The target was the DUF3304 domain-containing protein from Pseudomonas agarici.

Target sequence: MNTLKNRGYRLLQAISIGLLITTLVGCGGEEPDKGPATASIIGYNNTEDYIHRFFVDESWGGNVFAYSGGGGIVCCINYPREWRPDLTATVRWSTSASKPNPYKGETWHEKVVPIEPFDELGDLNVHFLPDNQVRLIISPGSPGFPGYRGPDAPVKPNGWPFMISKEDPK

Starting minibinder sequence: DSEEEEMIEALENFIEDIEELIQMYLFAVDDGDDEEEVLYFFIIWAAEPILNYIMRLRALRARRRRR

Predicted structure:
């Protein structure tokens, strides 16, 4: 019985079909005009839980694996071009334990989160941190790169079961 | 070039996401779920990170060309 070979082969076929489907989508850049600014949403997960999906207000942000993020973006959410002290968004996200079965079970969380001060337009970086903390940071740059005013990008711990560790630096 | 480093990091993160999706598929099949039904749902679940990665590549390439 070669069930594992058949599983791998079928999974590769599924990935190939998915690639074909996704070639039809494009998202334009921001319009720097009179109206609100537009941000793509980028999730970063600095916890050991799997995030099945998350939302910022009504906008879907996708999924984020434990100690991962920044591999993709989701379009889009509108925000005011000038920061103000009462600027918040409601973040909803669902989690399950990454081990042994991340696909089973979902626990939903919800929090009203301030959007931190920004002086440059950019994408919305959503950082999921331990103890159900969430930070919302609008930035033209990415975590771990010069000028970013938020947490560093997540790093998988040594021996995390699925991935090569990225602990030391670049 | 920090823009090139961002593209490399995005690719690495995307690869990690795909590897974790493969592990989730293998866990579902080993847990006794019907293999063909799990594969169908997994195809749908894989489209999201692939689409999101393509969108990030396009955004990063657009930044480079505006320099």
């Amino acid at each position: 019985m070669n069930t594992l070979k058949n599983r791998g082969y079928r999974l590769l076929q599924a990935i190939s079909i998915g690639l074909l489907i996704t070639t039809l989508v494009g998202c334009g850049g921001e319009e720097p005009d009179k109206g609100p600014a537009t941000a793509s949403i980028i999730g970063y997960n600095n916890t050991e839980d799997y995030i099945h999906r998350f939302f910022v207000d009504e906008s879907w942000g996708g999924n984020v694996f434990a100690y991962s993020g920044g591999g993709g973006i989701v379009c889009c959410i509108n925000y005011p071009r000038e920061w103000r002290p009462d600027l918040t968004a409601t973040v909803r996200w669902s989690t399950s334990a990454s081990k042994p079965n991340p696909y089973k079970g979902e626990t939903w969380h919800e929090k009203v989160v301030p959007i931190e001060p920004f002086d440059e337009l950019g994408d919305l970086n959503v950082h999921f941190l331990p103890d159900n903390q969430v930070r919302l940071i609008i930035s033209p740059g990415s975590p771990g790169f010069p000028g970013y005013r938020g947490p560093d990008a997540p790093v998988k711990p040594n021996g995390w079961p699925f991935m090569i560790s990225k602990e030391d630096p670049k | 070039d920090s823009e090139e480093e961002e593209m490399i990091e995005a690719l690495e993160n995307f690869i990690e996401d795909i590897e974790e999706l493969i592990q989730m598929y293998l866990f579902a099949v080993d847990d006794g779920d019907d293999e063909e039904e799990v594969l169908y749902f997994f195809i749908i679940w894989a489209a999201e990170p692939i689409l999101n990665y393509i969108m990030r590549l396009r955004a990063l390439r657009a930044r480079r060309r505006r320099r």

All structures and effects on binding described here were predicted, not measured.

## Step 1

The binder substitutions I43R, R56K and R63Y, all in helix 2, were computed to be unfavorable. Neither the starting design nor the variant could be placed reliably on the target, so contacts offered no explanation. The starting design remained the parent sequence, the best design so far.

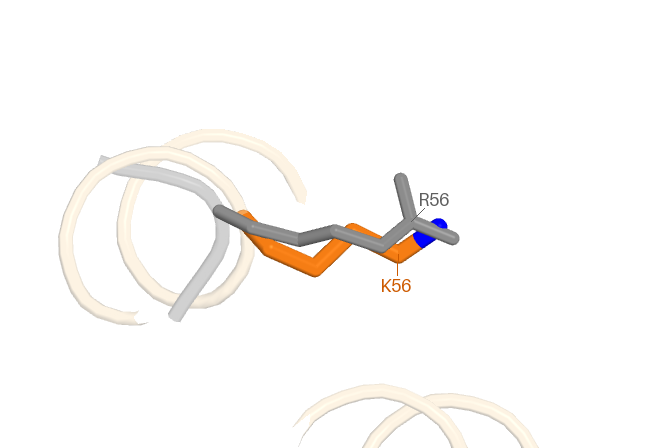
R56K, with the old side chain gray and the new one orange; target residues, blue in the close-ups, are too distant to appear here. Throughout, dashed lines are the polar contacts of just the one model drawn; the discussion ignores those that don't recur across predictions.

## Step 2

In helix 1, E6Y, N13Q, E16D and D31K were together computed to be unfavorable. They reduced the helix's negative charge without producing a credible binding mode, and were discarded.

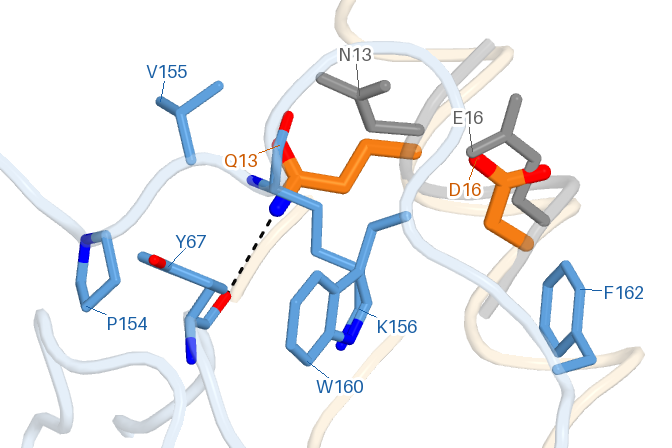
N13Q and E16D, with target Tyr67, Lys156, Trp160 and Phe162.

## Step 3

Pairing E20H with I50V gave an unfavorable computed effect. With an acid removed from helix 1 and a hydrophobic side chain shortened in helix 2, placement stayed uncertain. Neither substitution was kept.

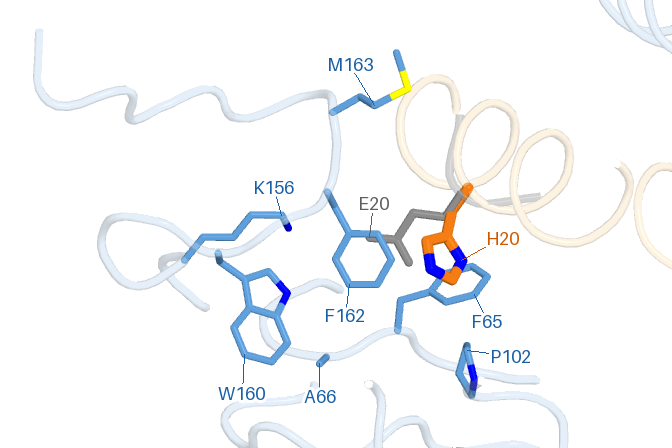
E20H, with target Phe65, Lys156, Trp160 and Phe162.

## Step 4

E5A and N52R were computed to be neutral. The pair made the binder less negative but left its orientation unresolved, and the parent sequence stood.

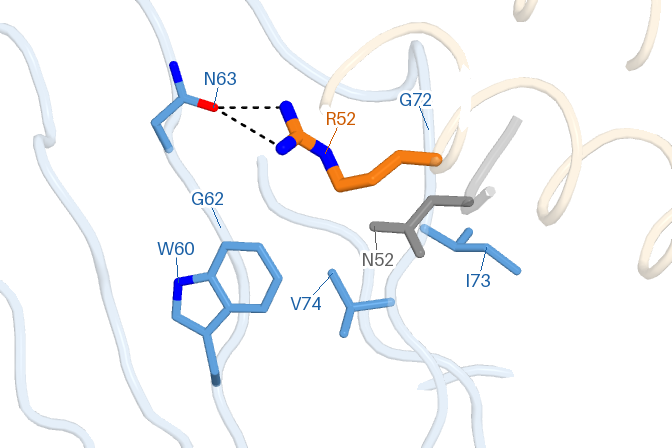
N52R, with target Trp60, Asn63, Ile73 and Val74.

## Step 5

For S2I with L51V, the computed effect was negligible. A more hydrophobic N-terminus and a smaller side chain in helix 2 yielded no dependable complex, and neither was retained.

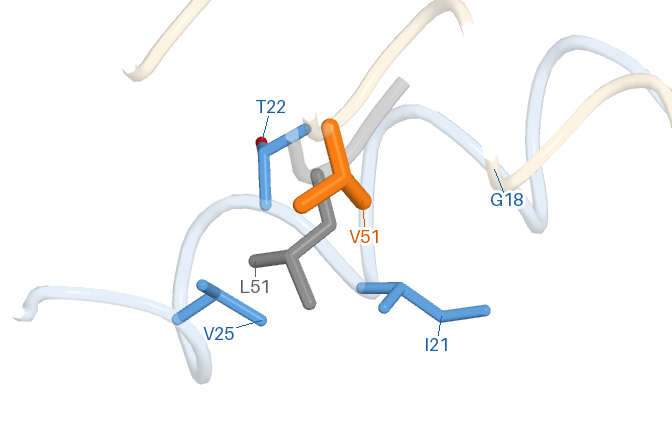
L51V, with target Gly18, Ile21, Thr22 and Val25.

## Step 6

The set N13Q, E19R, M24Y and L26V was computed to be unfavorable and was dropped. It altered both charge and shape along helix 1, but there were no trustworthy contacts to interpret.

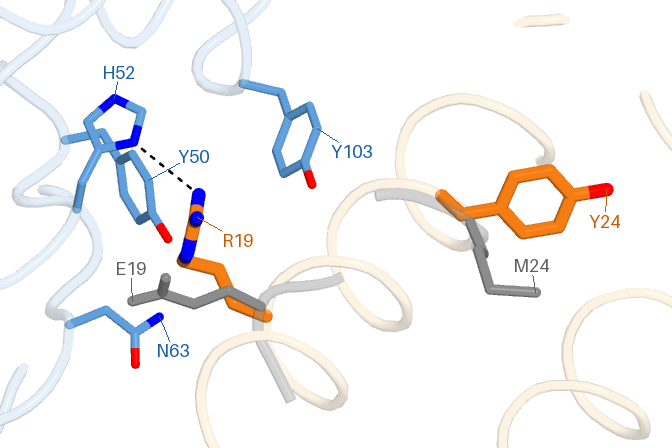
M24Y and E19R, with target Tyr50, His52, Asn63 and Tyr103.

## Step 7

E20D and F42L made no appreciable computed difference. Shortening the acid and removing the aromatic ring left the binding mode undefined, and the parent sequence was unchanged.

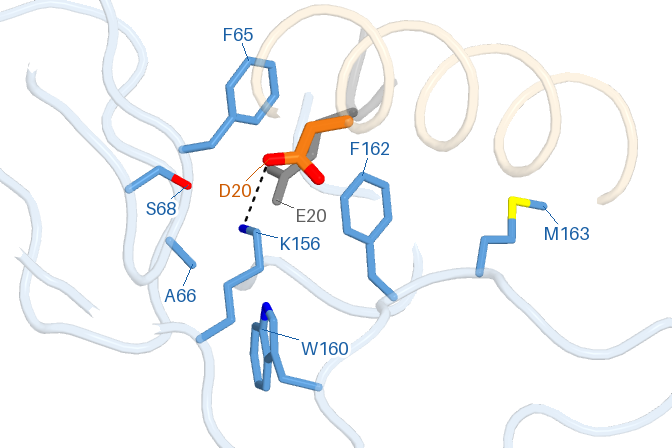
E20D, with target Phe65, Ser68, Lys156 and Phe162.

## Step 8

Combining E16R with A28Q was computed to be unfavorable. The charge reversal and added amide in helix 1 did not settle the binder on the target, and both were set aside.

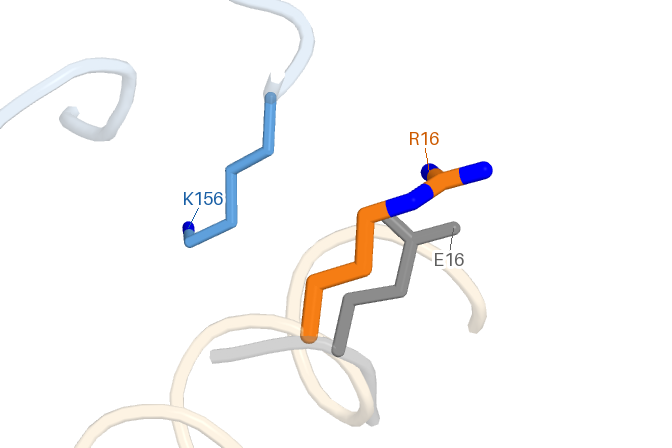
E16R, with target Lys156.

## Step 9

D33E, in the binder's loop, and A59K, in helix 2, were computed to be favorable and entered the parent sequence. A well-defined complex now emerged. Binder Glu33 lay against target Tyr103 and formed a salt bridge with target Lys104, while binder Lys59 rested on target Ile73 and paired with target Asp123.

Both new side chains were longer and reached an opposite charge. They may have anchored separate parts of the binder, although their individual effects were not isolated.

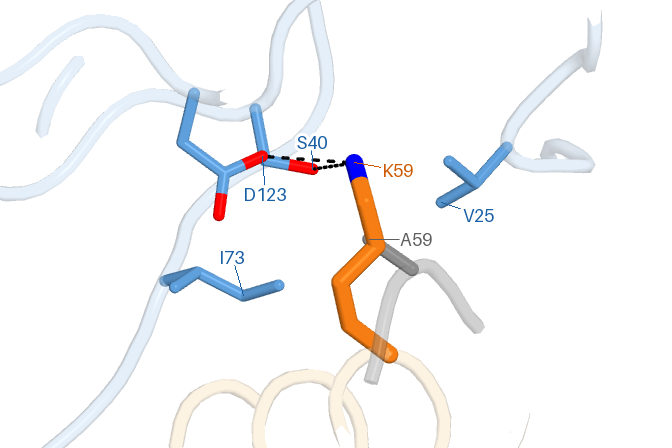
A59K, with target Ser40, Ile73 and Asp123.

## Step 10

Together, D31N, W45T and N52R were computed to be favorable and were carried forward. Binder Arg52 preserved the asparagine's packing against target Gly72 and Ile73 and its main-chain hydrogen bond with Ile73. It also reached target Val74 and hydrogen-bonded to both the side chain and backbone of target Asn63, as suits a long residue with several donors.

Binder Thr45 gave up the tryptophan's contact with target Tyr103, met target Phe65 and bonded through its backbone to Asn63. Binder position 31 went from marginal contact to none that persisted. N52R had been neutral alongside E5A in step 4, so any benefit from it probably depended on the surrounding sequence.

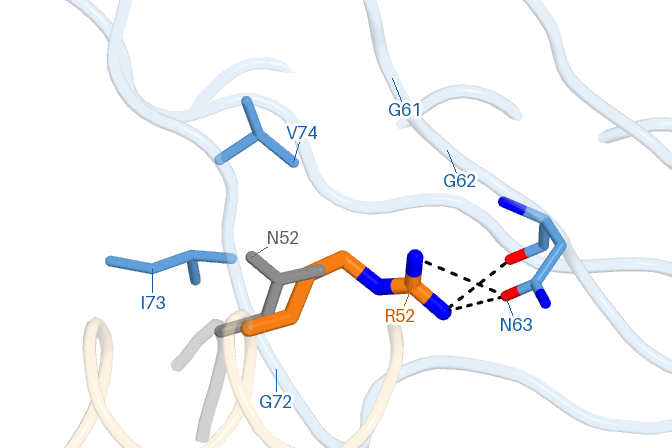
N52R, with target Asn63, Gly72, Ile73 and Val74.

## Step 11

E20D and Q23N, each shortening a helix 1 side chain, had a favorable computed effect and were adopted. Binder Asp20 kept the contact with target Phe65 and the salt bridge to target Lys156. It lost target Phe162 and exchanged a hydrogen bond to target Trp160 for one to Ser68. Binder Asn23 still met Phe162 but no longer reached target Ile164.

The binder also shifted, bringing its Phe27 against target Lys99 and Pro100, and its Ala28 against target Asn101. The gain may reflect this reseating, although some contacts elsewhere were lost.

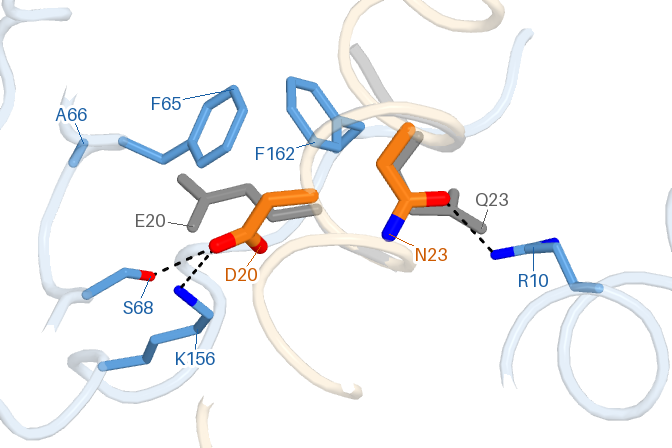
E20D and Q23N, with target Phe65, Ser68, Lys156 and Phe162.

## Step 12

E19K with Y53H was computed to be strongly unfavorable and was rejected. Binder position 19 had no stable target contact before or after. Binder His53 settled against target Gly71 and Gly72, which the tyrosine had only grazed, but hydrogen bonds from binder Glu6 to target Ser142 and from binder Asn13 to the target Gly69 backbone disappeared. The added packing may not have offset these losses along helix 1.

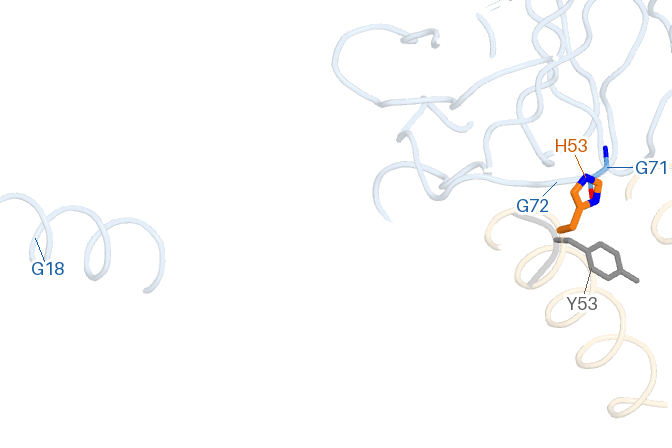
Y53H, with target Gly18, Gly71 and Gly72.

## Step 13

The computed effect of E6S, N13D, F14E and I22Y was strongly unfavorable, and none was kept. The variant could no longer be positioned reliably. In the parent sequence, binder Glu6 had engaged target Ser142 and Phe145, and binder Asn13 had bonded to the target Gly69 backbone. Serine has less reach than glutamate, and aspartate lacks asparagine's donor group. Binder Phe14 and Ile22 had little or no target contact, so replacing them may instead have disturbed the binder's own fold.

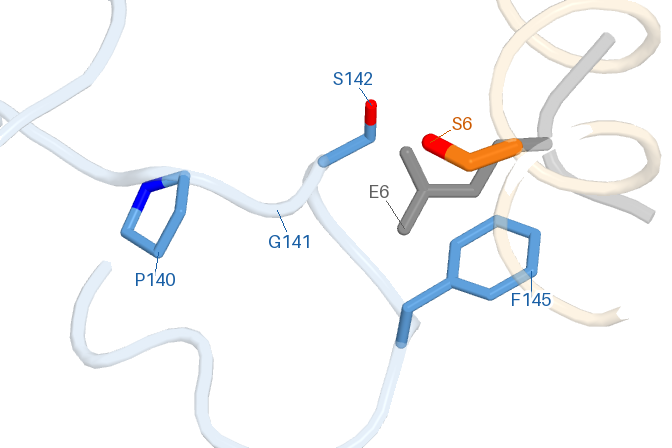
E6S, with target Pro140, Gly141, Ser142 and Phe145.

## Step 14

S2I, L21N, T45E and E48D were jointly computed to be favorable, giving a new parent sequence. Binder Asn21 retained the leucine's contact with target Phe65 and added hydrogen bonds to target Tyr103. Binder Glu45 lost the threonine's hydrogen bond to Tyr103 but gained side-chain bonds to target Tyr50 and Asn63. Binder Asp48 maintained contacts with target Trp60 and Asn63 and added Gly62, while binder Ile2, like the serine, only brushed target Phe145.

Elsewhere, binder Glu37 gained a salt bridge with target Lys104, and binder Glu6 lost its bond to target Ser142. Better pairing with the target's tyrosines and Asn63 plausibly explained the gain, but no single substitution could be credited.

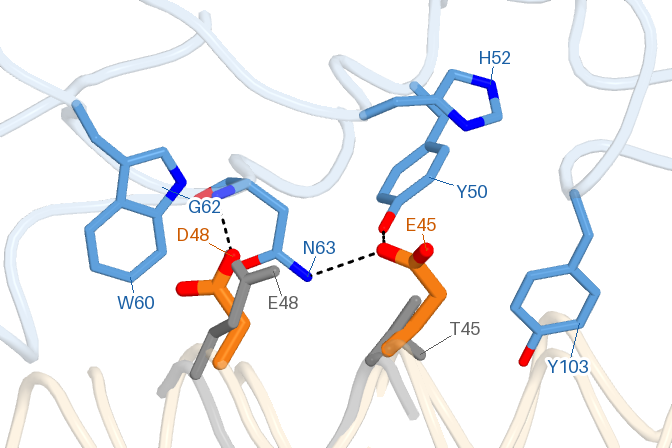
T45E and E48D, with target Tyr50, Trp60, Asn63 and Tyr103.

## Step 15

E5A, M55L and R64K were computed to be neutral and were not adopted. Binder Ala5 touched target Phe145 as the glutamate had, binder Leu55 made less contact with target Ile73 than the methionine, and binder position 64 stayed out of the interface. These positions appeared tolerant, although a restored bond from binder Glu6 to target Ser142 could have masked a small cost.

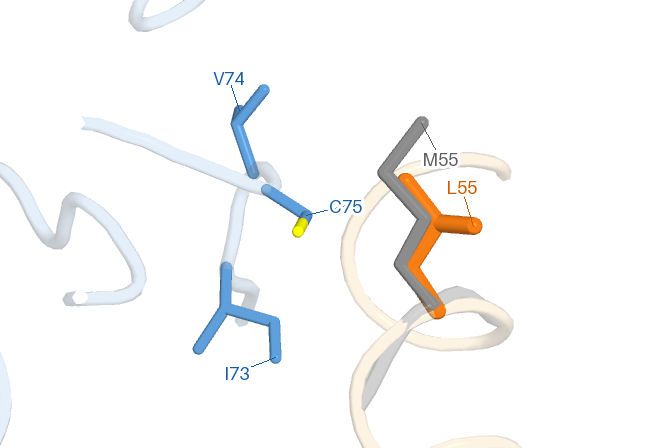
M55L, with target Ile73, Val74 and Cys75.

## Step 16

When E19K was paired with F27A, the computed result was unfavorable, and the parent sequence stood. Binder Lys19 again made no lasting contact, and Ala27 lost the ring's packing against target Lys99 and Phe162. Target Tyr103 gained contacts with binder Glu33 but lost its bonds to binder Asn21 and its packing with binder Met24. Removing the ring was a plausible cause, though the charge reversal shared with step 12 may also have contributed.

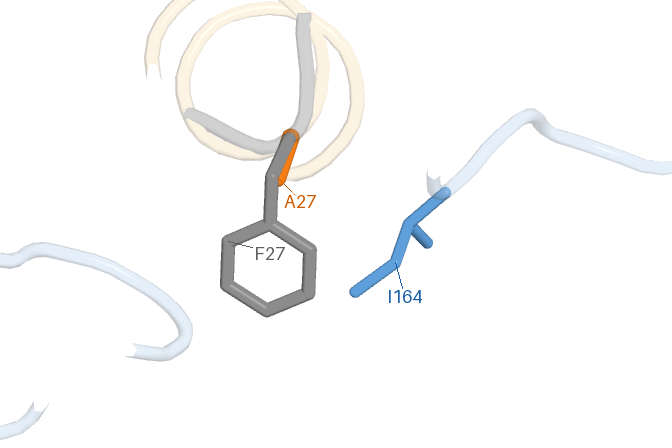
F27A, with target Ile164.

## Step 17

I2A and E33Y left predicted binding essentially unchanged and were not retained. Binder position 2 lost only a glancing contact with target Phe145. Binder Tyr33 lay against target Pro100 and Asn101 without the glutamate's hydrogen bond to Asn101, suggesting a roughly even trade of bonding for packing.

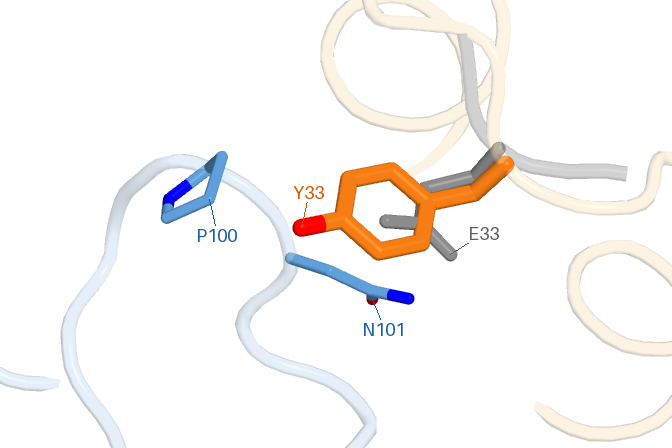
E33Y, with target Pro100 and Asn101.

## Step 18

I18V and Y53H were computed to be unfavorable and were discarded. Binder position 18 remained outside the interface. Binder His53 made fuller contact with target Gly71 than the tyrosine had, while binder Asp48 lost target Gly62. Both variants containing His53 fared worse, suggesting a preference for tyrosine, but Y53H was never tested alone and the contacts gave no clear reason.

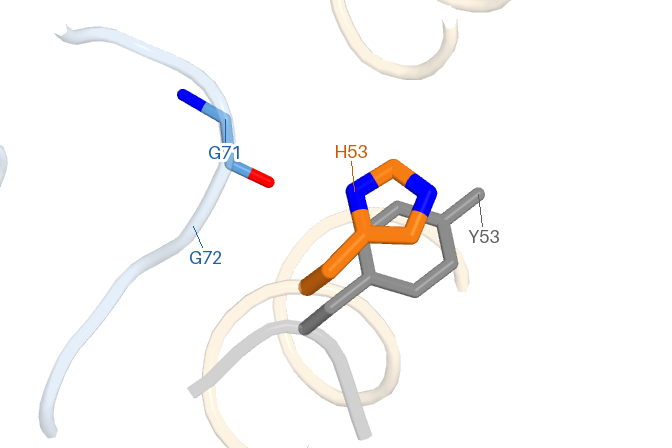
Y53H, with target Gly71 and Gly72.

## Final design and target preferences

The best design came from step 14 and was computed to be far more favorable than the start. It carried S2I, E20D, L21N, Q23N, D31N, D33E, W45E, E48D, N52R and A59K.

Final sequence: DIEEEEMIEALENFIEDIEDNINMYLFAVDNGEDEEEVLYFFIIEAADPILRYIMRLRKLRARRRRR

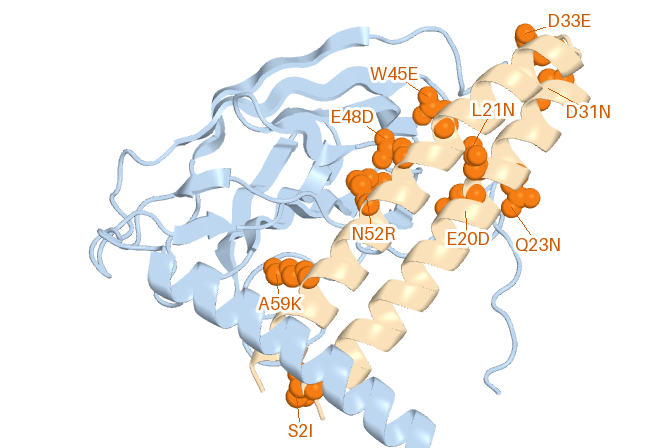
The final complex, with the target pale blue, the binder pale orange and side chains differing from the start as orange spheres.

The predictions favored a binder that combined packing on the target's aromatic residues with well-placed polar partners. On binder helix 1, this meant acids at 16 and 20 for target Lys156, and amides at 13 and 21 for the target's Gly69 backbone and Tyr103, respectively. Hydrophobic bulk came from binder Met24, amid target Tyr50, Phe65, Tyr103 and Phe162, and from binder Phe27, against target Lys99 and Phe162.

On binder helix 2, they favored acids at 37 for target Lys104 and at 45 and 48 around target Asn63, an arginine at 52 spanning target Trp60, Asn63 and Ile73, and a lysine at 59 for target Asp123. Binder positions 2, 5, 33, 55 and 64 tolerated the alternatives tried in the best design.

The predictions disfavored variants that removed the binder's Phe27 ring, introduced Lys19 or His53, or replaced Glu6, Asn13, Phe14 and Ile22 together. Because substitutions always came in groups, each positional preference remained an inference.